# Designing a Minibinder Against an MmcQ/YjbR Family Protein

The target is an MmcQ/YjbR family DNA-binding protein from Bacteroidales, and the sequence used here may be only one domain of it. The binder is a 65-residue minibinder with three helices joined by loops.

Target sequence: MDIEALRDYCLSKGLATECFPFDETTLVFKVGSKMFAWVDLENPEWVILKSDPDEAIDLRDRYADILPAYHMNKKHWIQVRLEGGVPARVLKELVDCSYRLVIAKMTRKERMSLFPDGKYF

Starting binder sequence: QKKLSEEEREVFERIFDEFKNQFPEFGDDLRDFLLHKFKFYLDEGIPPEEIEEILKERFRRKRRQ

Computed backbone of the complex, before any changes:
């Protein structure tokens, strides 16, 4: 799965937007004010995603191209090599997991404001 | 998962304080992003003071008068 296909998939998520918040080479995907994926376009072989550590353990054991991203908080960021050994369906699943994790950390008020029926995909 | 030295942390906190004023819309995500970049440069062997100059030069928001 290449970077253009990744971009298209991230933007297909409900209320997802893209921005270059710091410079022309830092591509960020967010829902509301929260980042769920990002790519440094000067090093575009990796996408950075939030991950649940328990769900990611099996995938990291199976795929050399899924690595932990170094990170200070208890939320686990991972990095996934684009156009490597990770199937497109697995990368899309990881994007979906990151998107859901970000929404789950929102306040109930913000989440209900963005998704009043409680559904987000 | 390498903790920052006291010197490295002091430099990082100085960078974060400057950038949080320029990018208030990102809140906690800004800290995670900057720390990730800071640690990548440390792993490449770049001294903290040089990392500070690199980040300030590359990520400077254009000011309005």
């Amino acid at each position: 799965m290449d970077i253009e296909a990744l971009r298209d998939y991230c933007l297909s998520k409900g209320l997802a937007t893209e921005c270059f918040p710091f410079d022309e080479t830092t591509l960020v995907f967010k829902v509301g004010s929260k980042m769920f994926a990002w790519v440094d376009l000067e090093n575009p072989e990796w996408v950075i995603l939030k991950s649940d550590p328990d769900e990611a353990i099996d995938l990291r054991d199976r795929y050399a191209d899924i690595l932990p991203a170094y990170h200070m908080n208890k939320k686990h960021w991972i990095q996934v090599r684009l156009e490597g050994g990770v199937p497109a369906r697995v990368l899309k699943e990881l994007v979906d997991c990151s998107y859901r994790l970000v929404i789950a950390k929102m306040t109930r008020k913000e989440r209900m404001s963005l998704f009043p029926d409680g559904k987000y995909f | 998962q390498k903790k920052l030295s006291e010197e490295e942390r002091e430099v990082f906190e100085r960078i974060f304080d400057e950038f949080k004023n320029q990018f208030p819309e990102f809140g906690d995500d800004l800290r995670d992003f900057l720390l990730h970049k800071f640690k990548f440069y440390l792993d490449e062997g770049i001294p903290p003071e040089e990392i500070e100059e690199i980040l300030k030069e590359r990520f400077r928001r254009k000011r309005r008068q």

The starting design has no dependable position on the target: the model cannot say with confidence which of its residues touch what. It is the first reference, and a mutant replaces it only by ranking higher. Both the structures and the outcomes below are computed by a prediction model, not measured, and may not reflect real binding.

## Asp29→Tyr and Phe33→His

Both positions lie on the binder's helix 2. Asp29 is small and negatively charged, while Phe33 is a greasy aromatic. The first mutation swaps charge for a large ring, and the second swaps a greasy ring for a more polar one. Since the reference has no reliable placement, the old contacts of these residues are unknown.

The mutant is a poorer predicted binder, and the reference stays as it was. The new side chains have no reliable placement either, so contacts cannot explain the result.

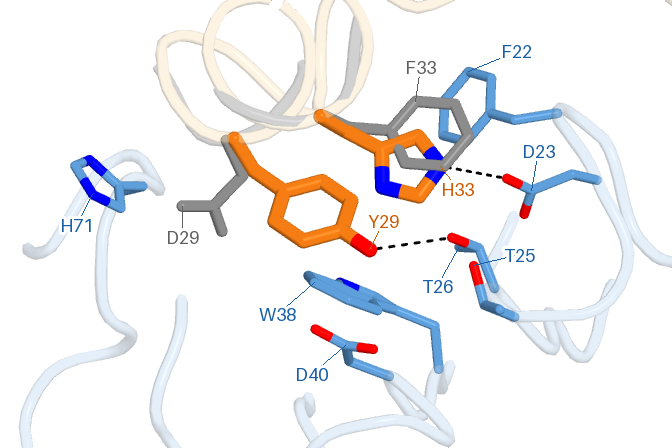
Binder mutations Asp29→Tyr and Phe33→His, with the old binder laid onto the new pose, near target residues Phe22, Thr26, Trp38 and Asp40; old side chains are gray, new ones orange and target residues blue. Here and below, any dashes link polar atoms that lie close in one sampled model; the text follows the consensus of the predictions, so the two can differ.

## Phe23→Met and His36→Tyr

Residue 23 sits in the loop before helix 2, and residue 36 is in the helix itself. One mutation replaces a rigid ring with a flexible, still greasy side chain. The other replaces histidine with tyrosine, a larger aromatic carrying a hydroxyl group. The old contacts are again unknown.

Computed binding goes up, and this mutant becomes the new reference, with Met23 and Tyr36. The binder now has a placement that can be read. Met23 rests against the target's Phe22. Tyr36 lies against the target's Trp38, Asp40 and Met72 and hydrogen-bonds to Asp40. A likely reason is that tyrosine suits a patch that is both greasy and polar, though the two mutations are not separated here.

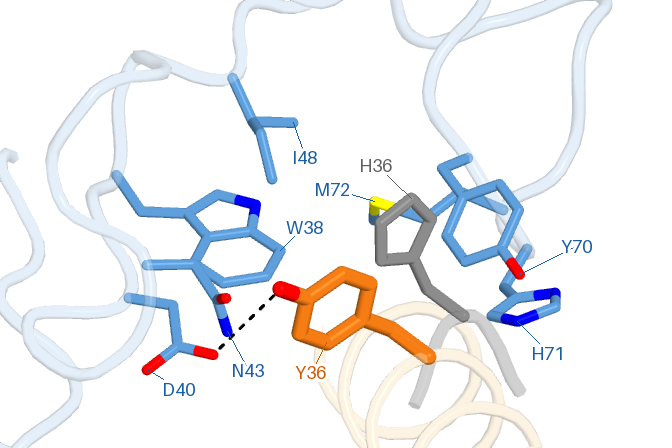
Binder mutation His36→Tyr near target residues Trp38, Asp40, Tyr70 and Met72.

## Arg58→His and Lys62→Phe

Both residues are on helix 3, facing the target's loop around Phe20 to Glu24. In the reference, Arg58 forms salt bridges with the target's Asp23 and Glu42 and a hydrogen bond to Thr25. Lys62 hydrogen-bonds to the backbone of Phe20 and lies along Phe20 and Asp23.

The modelled interaction gets weaker, so the reference is kept. His58 still touches Asp23 but makes no salt bridge, while Phe62 settles on the target's Phe20 and Pro21 without the hydrogen bond. Elsewhere, the binder's Lys37 trades its salt bridge with Glu42 for one with Asp23. The loss of positive charge beside acidic target residues probably costs more than the extra greasy contact returns.

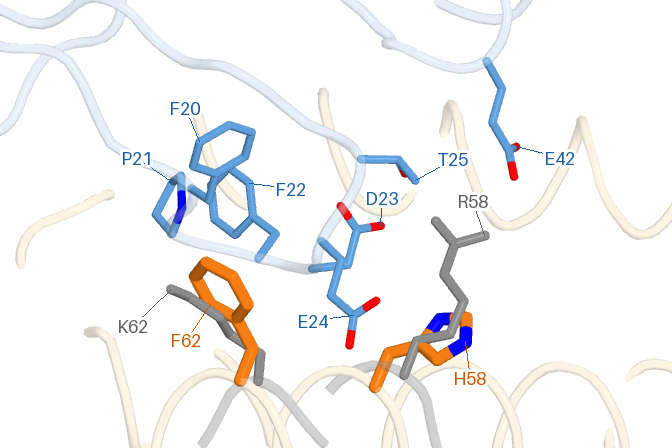
Binder mutations Arg58→His and Lys62→Phe near target residues Phe20, Pro21, Asp23 and Glu42.

## Met23→Phe and Lys39→Arg

This mutant puts phenylalanine back at loop position 23 and exchanges one positive side chain for another at helix 2 position 39. In the reference, Met23 sits against the target's Phe22, and Lys39 lies on His71.

Predicted affinity decreases, and neither mutation is carried forward. Yet Phe23 still meets Phe22, and Arg39 still covers His71. The visible changes are on helix 3: the binder's Phe59 gains contact with Phe22 and Asp23, while Lys62 loses its hold on Phe20 and Asp23. That loss may contribute, but the contacts at the mutated positions do not explain the result.

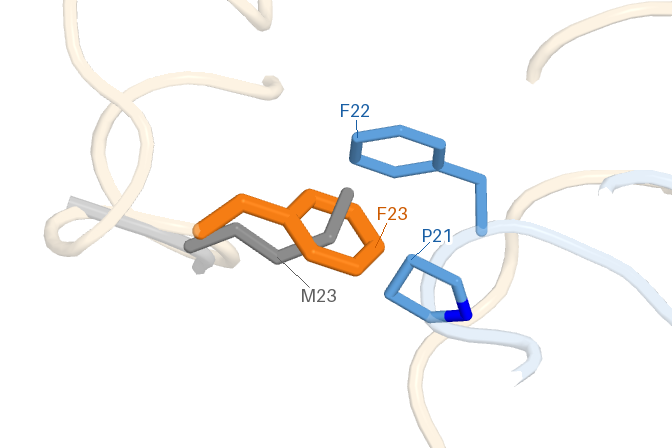
Binder mutation Met23→Phe near target residues Pro21 and Phe22.

## Arg58→Lys and Lys62→Gln

The same two helix 3 positions change again, this time more gently. Lysine keeps the positive charge of Arg58, which bridges to the target's Asp23 and Glu42 and hydrogen-bonds to Thr25. Glutamine gives up the charge of Lys62 but stays polar; Lys62 holds the backbone of Phe20 and touches Phe20 and Asp23.

Computed binding is about level with the reference, which therefore remains in place. Lys58 touches Asp23 without a modelled salt bridge. Gln62 keeps the hydrogen bond to the backbone of Phe20 and reaches Phe22 as well. The binder's Gln65 loses its hydrogen bond to the target's Glu24. Keeping polar side chains at both positions may be why so little is lost overall.

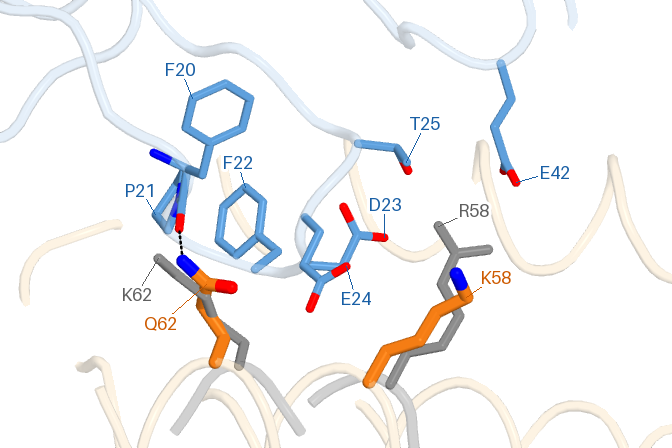
Binder mutations Arg58→Lys and Lys62→Gln near target residues Phe20, Phe22, Asp23 and Glu42.

## Leu35→Phe and Lys37→Phe

These helix 2 mutations flank Tyr36. Leu35 makes only slight contact with the target's His71, whereas Lys37 forms salt bridges with Asp40 and Glu42. Both become phenylalanine.

The mutant is expected to be a weaker binder and is set aside. Phe35 now meets the target's Tyr70 and Met72, and Phe37 lies against Trp38 and Asp40, but the whole binder shifts. Tyr36 loses its contacts with Asp40 and Met72 and touches Ile48 and Ala69 instead, while Arg58 picks up a salt bridge with Asp40. A plausible cost is the lost charge pairing at position 37, which a greasy ring cannot replace.

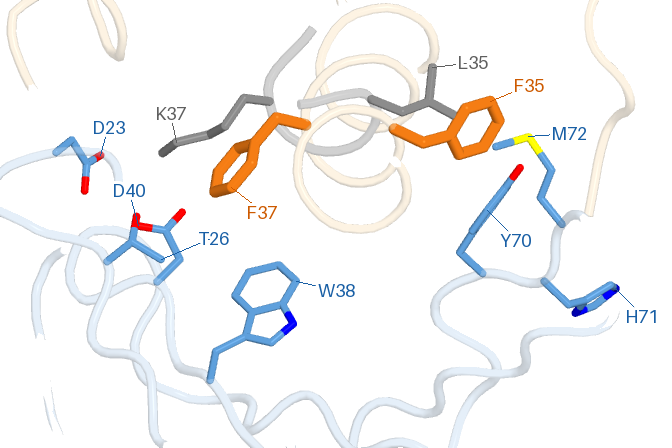
Binder mutations Leu35→Phe and Lys37→Phe near target residues Trp38, Asp40, Tyr70 and Met72.

## Tyr36→Arg and Arg58→Tyr

Here an aromatic on helix 2 becomes positively charged, and a positive residue on helix 3 becomes aromatic. Tyr36 lies against the target's Trp38, Asp40 and Met72 and hydrogen-bonds to Asp40. Arg58 pairs with Asp23 and Glu42 and hydrogen-bonds to Thr25.

Computed binding drops sharply, and the reference is unchanged. The model no longer places the binder reliably, so there are no new contacts to interpret. The mutant gives up the tyrosine ring at one site and the positive charge at the other, and either loss could matter.

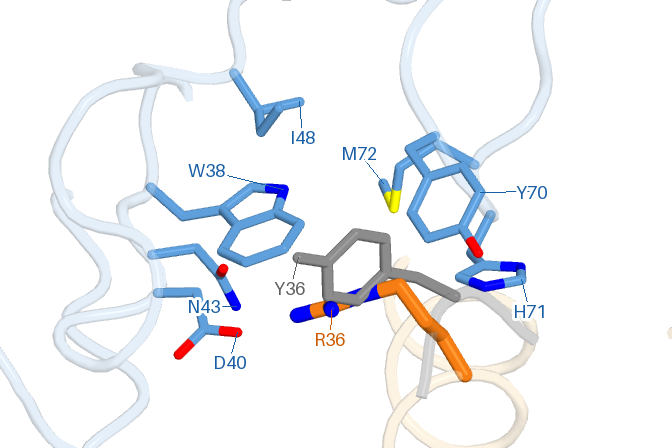
Binder mutation Tyr36→Arg near target residues Trp38, Asp40, Tyr70 and Met72.

## Asp43→Tyr and Gln65→Lys

Asp43, near the end of helix 2, hydrogen-bonds to the target's Tyr70 and His71. Gln65, the binder's last residue, hydrogen-bonds to Glu24. The first mutation brings in a bulky aromatic, the second a positive charge.

The result is a poorer predicted binder, and the reference holds. Neither Tyr43 nor Lys65 keeps a lasting contact with the target, even though lysine's charge is opposite to that of Glu24. The likeliest reason is the loss of the polar links at both sites.

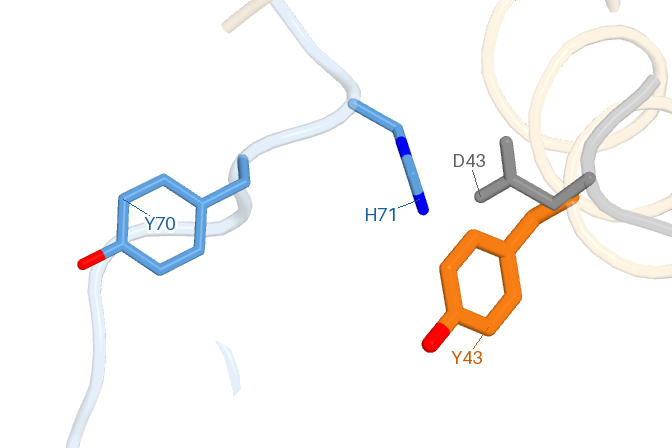
Binder mutation Asp43→Tyr near target residues Tyr70 and His71.

## Leu30→Gln and Lys37→Gly

Leu30 on helix 2 is a greasy residue resting against the target's Phe22. Lys37, farther along the same helix, forms salt bridges with Asp40 and Glu42. Glutamine makes the first site polar, and glycine removes the second side chain altogether.

The modelled interaction becomes much weaker, so neither mutation is kept. The binder has no dependable placement, and new contacts cannot be read. Losing a greasy contact and a charged one together is a reasonable explanation, but their shares cannot be told apart.

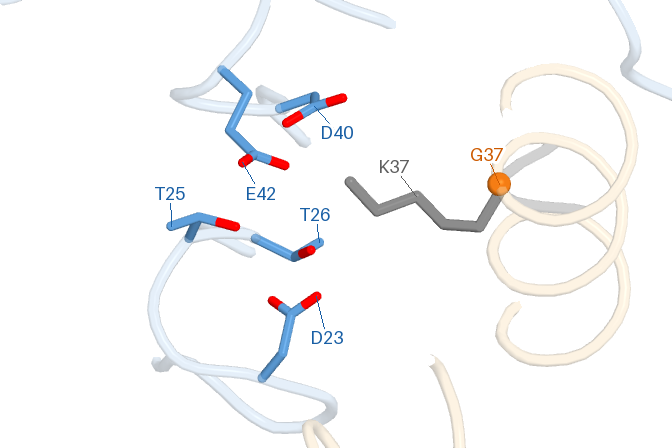
Binder mutation Lys37→Gly, with the mutant laid onto the earlier design's pose, near target residues Asp23, Asp40 and Glu42.

## Asp32→Arg and Asp43→Tyr

Asp32 on helix 2 lies against the target's Trp77 and hydrogen-bonds to it. Asp43 makes its hydrogen bonds to Tyr70 and His71. One aspartate reverses its charge, and the other again becomes tyrosine.

Predicted affinity falls by a wide margin, and the reference stands. The pose is no longer reliable, so the new side chains' contacts are unknown. The mutant replaces two small acidic residues that both hydrogen-bond to the target in the reference, which probably contributes to the drop.

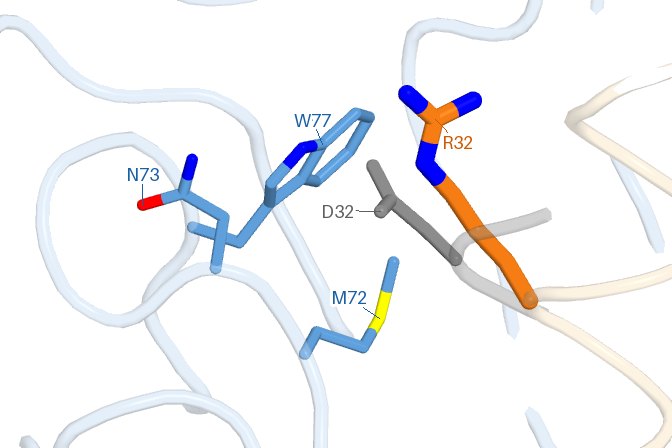
Binder mutation Asp32→Arg near target residues Met72, Asn73 and Trp77.

## Asp28→Gln and Phe33→Trp

Asp28, at the start of helix 2, has no lasting contact with the target. Phe33, deeper in the interface, lies against the target's Phe22, Thr26 and Trp38. The mutations remove a negative charge at one site and enlarge the aromatic at the other.

This is a far better predicted binder, and it becomes the new reference, carrying Gln28 and Trp33. Trp33 keeps all three of the old contacts and adds a hydrogen bond to Thr26. Gln28 now touches the target's Lys75, as does the binder's Asp32. Phe26 reaches Lys30 and Tyr36 reaches Ile48, while Arg58 gives up its salt bridge with Asp23. A larger aromatic that can also hydrogen-bond probably helps, though Gln28 may share the credit.

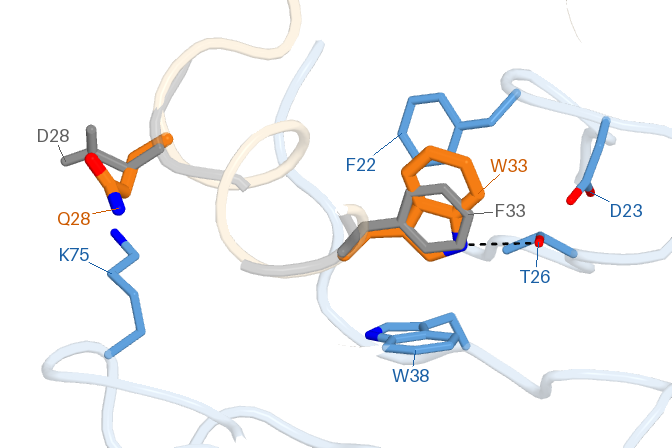
Binder mutations Asp28→Gln and Phe33→Trp near target residues Phe22, Thr26, Trp38 and Lys75.

## Met23→Glu and Gln28→Trp

In the new reference, Met23 rests on the target's Pro21 and Phe22, and Gln28 touches Lys75. This mutant puts a negative charge in the loop and a large aromatic at the start of helix 2.

Computed binding goes down, and Met23 and Gln28 remain. Glu23 has no lasting contact with the target, and Trp28 only grazes Lys74. Asp32 also loses its touch on Lys75. A charged side chain is a poor match for the greasy surface of Pro21 and Phe22, which may explain part of the loss.

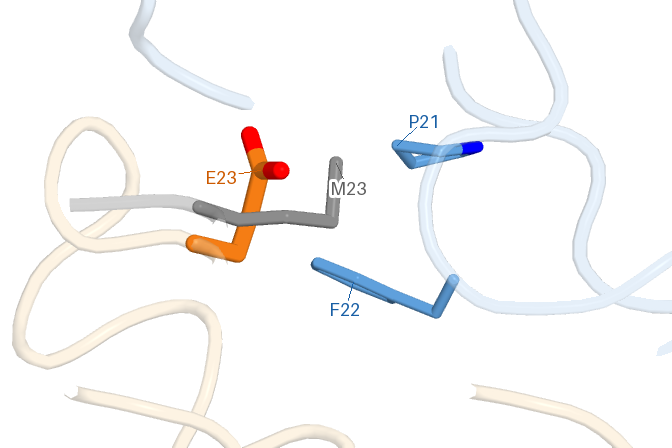
Binder mutation Met23→Glu near target residues Pro21 and Phe22.

## Gln1→Ser and Phe16→Asp

Both positions are away from the main contacts. Gln1 is at the binder's flexible start and Phe16 is on helix 1; neither has a lasting contact with the target. One mutation shortens a polar side chain, and the other replaces a greasy ring with a negative charge.

The mutant is expected to be a stronger binder and becomes the new reference, with Ser1 and Asp16. Ser1 makes only marginal contact with His71 and Lys74, and Asp16 has none that lasts. Gln28 and Asp32 even lose their contacts with Lys75. The contacts do not explain this gain.

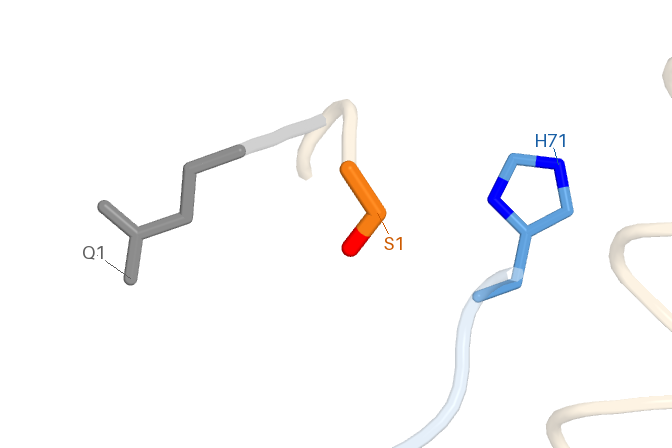
Binder mutation Gln1→Ser near target residue His71.

## Met23→Tyr and Asp29→Leu

Met23 still covers Pro21 and Phe22. Asp29 on helix 2 now has a clear role: it forms a salt bridge with the target's Lys50, hydrogen-bonds to the backbone of Met35 and touches Met35 as well. The mutant places a polar aromatic in the loop and a greasy residue on the helix.

Computed binding falls steeply, and the reference is retained. No reliable placement survives, so the new contacts stay unknown. Leucine cannot form a salt bridge with Lys50, which likely hurts, but the change at position 23 may also play a part.

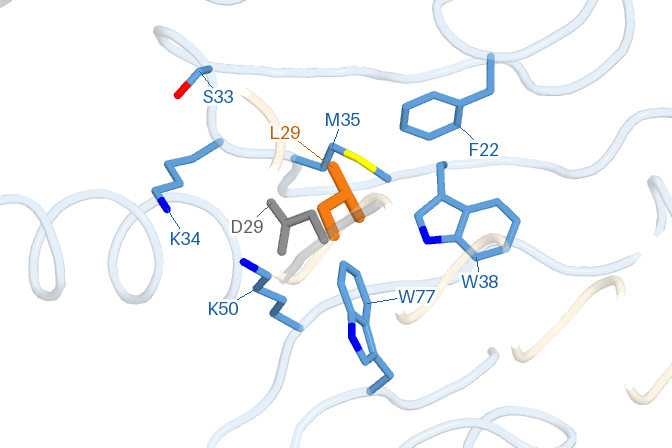
Binder mutation Asp29→Leu, with the mutant laid onto the earlier design's pose, near target residues Met35, Trp38 and Lys50.

## Phe59→Leu and Arg61→Lys

On helix 3, Phe59 rests against the target's Phe22, and Arg61 forms a salt bridge with Glu24. Both replacements keep the general character, greasy for greasy and positive for positive.

Even so, the mutant is a much poorer predicted binder and is not adopted. Leu59 and Lys61 both lack lasting contact with the target. The binder's Glu25, Phe26 and Tyr36 lose contacts with Ser33, Lys30 and Ile48, respectively. Tyr36 gains a hydrogen bond to Asp40, Arg58 touches Asp23 and Lys62 touches Pro21, but these gains do not make up the difference. Leucine is smaller than phenylalanine and has no ring, which may leave Phe22 poorly covered.

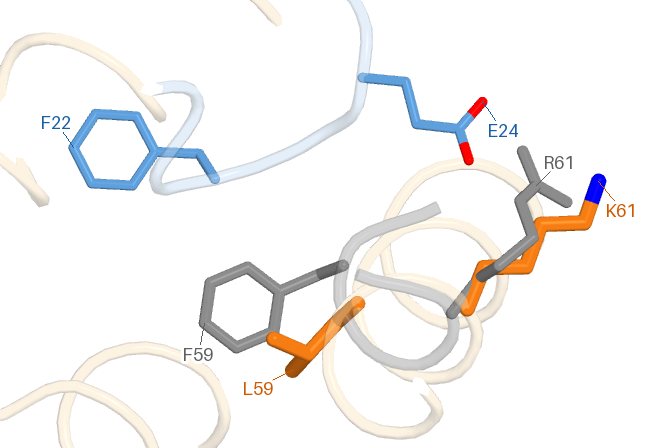
Binder mutations Phe59→Leu and Arg61→Lys near target residues Phe22 and Glu24.

## Met23→Phe and Phe40→Trp

Phenylalanine returns to position 23, where Met23 touches Pro21 and Phe22. On helix 2, Phe40, which only skims the target's Asn43, Tyr70 and His71, becomes the larger tryptophan.

The modelled interaction weakens greatly, and the reference is untouched. Trp40 does make fuller contact with Asn43, Tyr70 and His71, but Phe23 keeps no lasting contact. Phe26 lets go of Lys30, Tyr36 of Ile48, and Tyr41 loses its hydrogen bond to Glu42. Tyr36 and Arg58 gain contacts with Asp40 and Asp23. The extra bulk at position 40 may disturb its surroundings, although the contacts cannot show which mutation is to blame.

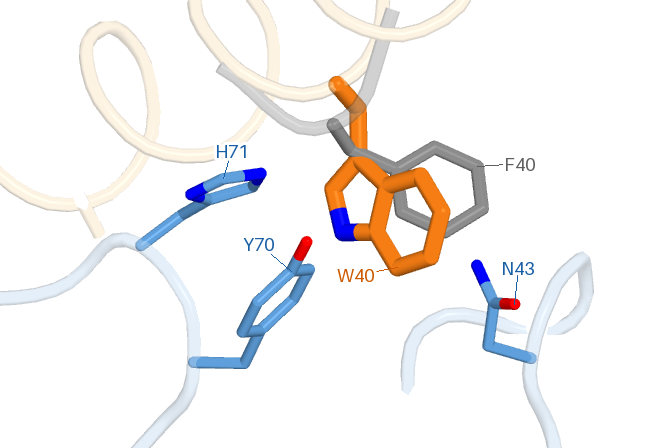
Binder mutation Phe40→Trp near target residues Asn43, Tyr70 and His71.

## Lys39→Arg and Phe59→Leu

Lys39 on helix 2 lies on the target's His71, and Phe59 on helix 3 rests against Phe22. Both mutations have been seen before, each with a different partner.

Together they give a far weaker predicted binder, and the reference keeps both original residues. Arg39 still covers His71, but Leu59 loses Phe22. Glu25 no longer reaches Ser33, and Phe26 leaves Lys30, while Arg58 and Lys62 gain contact with Asp23 and Pro21. With the contact at position 39 intact, the missing aromatic at 59 is the likelier cause.

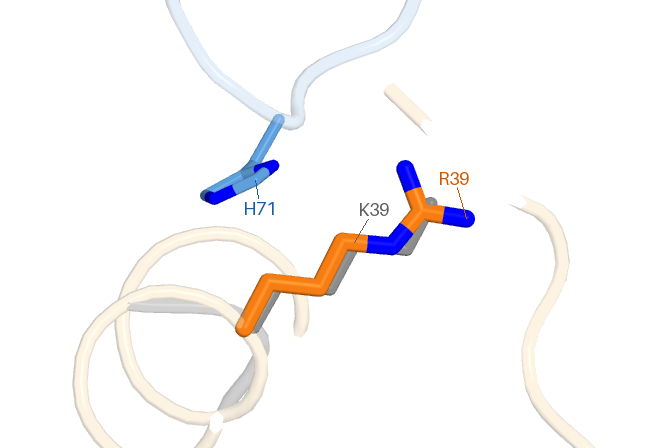
Binder mutation Lys39→Arg near target residue His71.

## The final design

The best design is the one carrying Gln1→Ser, Phe16→Asp, Phe23→Met, Asp28→Gln, Phe33→Trp and His36→Tyr. It is a far better predicted binder than the start, and its modelled placement is confident.

Final binder sequence: SKKLSEEEREVFERIDDEFKNQMPEFGQDLRDWLLYKFKFYLDEGIPPEEIEEILKERFRRKRRQ

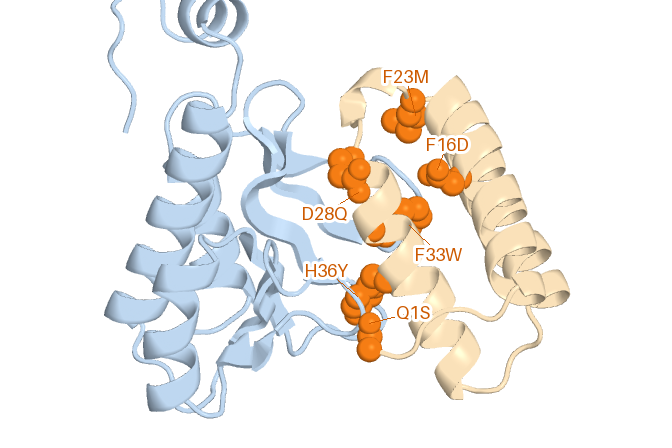
The whole final complex, with the target in pale blue, the binder in pale orange and the side chains that differ from the start shown as orange spheres.

## What this target wants from a binder

The predictions favor a helix 2 that lays aromatic residues across the target's center. Trp33 covers Phe22, Thr26 and Trp38, and Tyr36 spans Trp38, Asp40, Ile48, Tyr70 and Met72. These sites appear to want large rings that can also form hydrogen bonds; histidine at 33 and arginine at 36 both appear in weaker mutants.

Around that center, charge should complement the target. Asp29 faces Lys50, while Lys37 faces Asp40 and Glu42. Asp32 and Asp43 supply hydrogen bonds to Trp77 and to Tyr70 and His71. Every mutant that changes one of these four residues ranks lower, though always with a second mutation present.

The target's Phe22 calls for greasy neighbors: Met23, Phe26, Leu30 and Phe59. Phenylalanine, tyrosine and glutamate at 23 all fare worse in company with other changes, and leucine at 59 accompanies a large loss twice.

On helix 3, polar or positive residues suit the acidic loop. Arg58 and Lys62 tolerate a joint change to lysine and glutamine, but histidine or tyrosine at 58, and phenylalanine at 62, come with losses. Arg61, which pairs with Glu24, is best left alone on present evidence.

The predictions therefore advise against burying charge on Phe22, trimming its aromatic cover or removing charges that face opposite ones. They also caution that new contacts alone do not guarantee a gain, and that some gains, such as the one with Ser1 and Asp16, arise without a visible cause at the interface.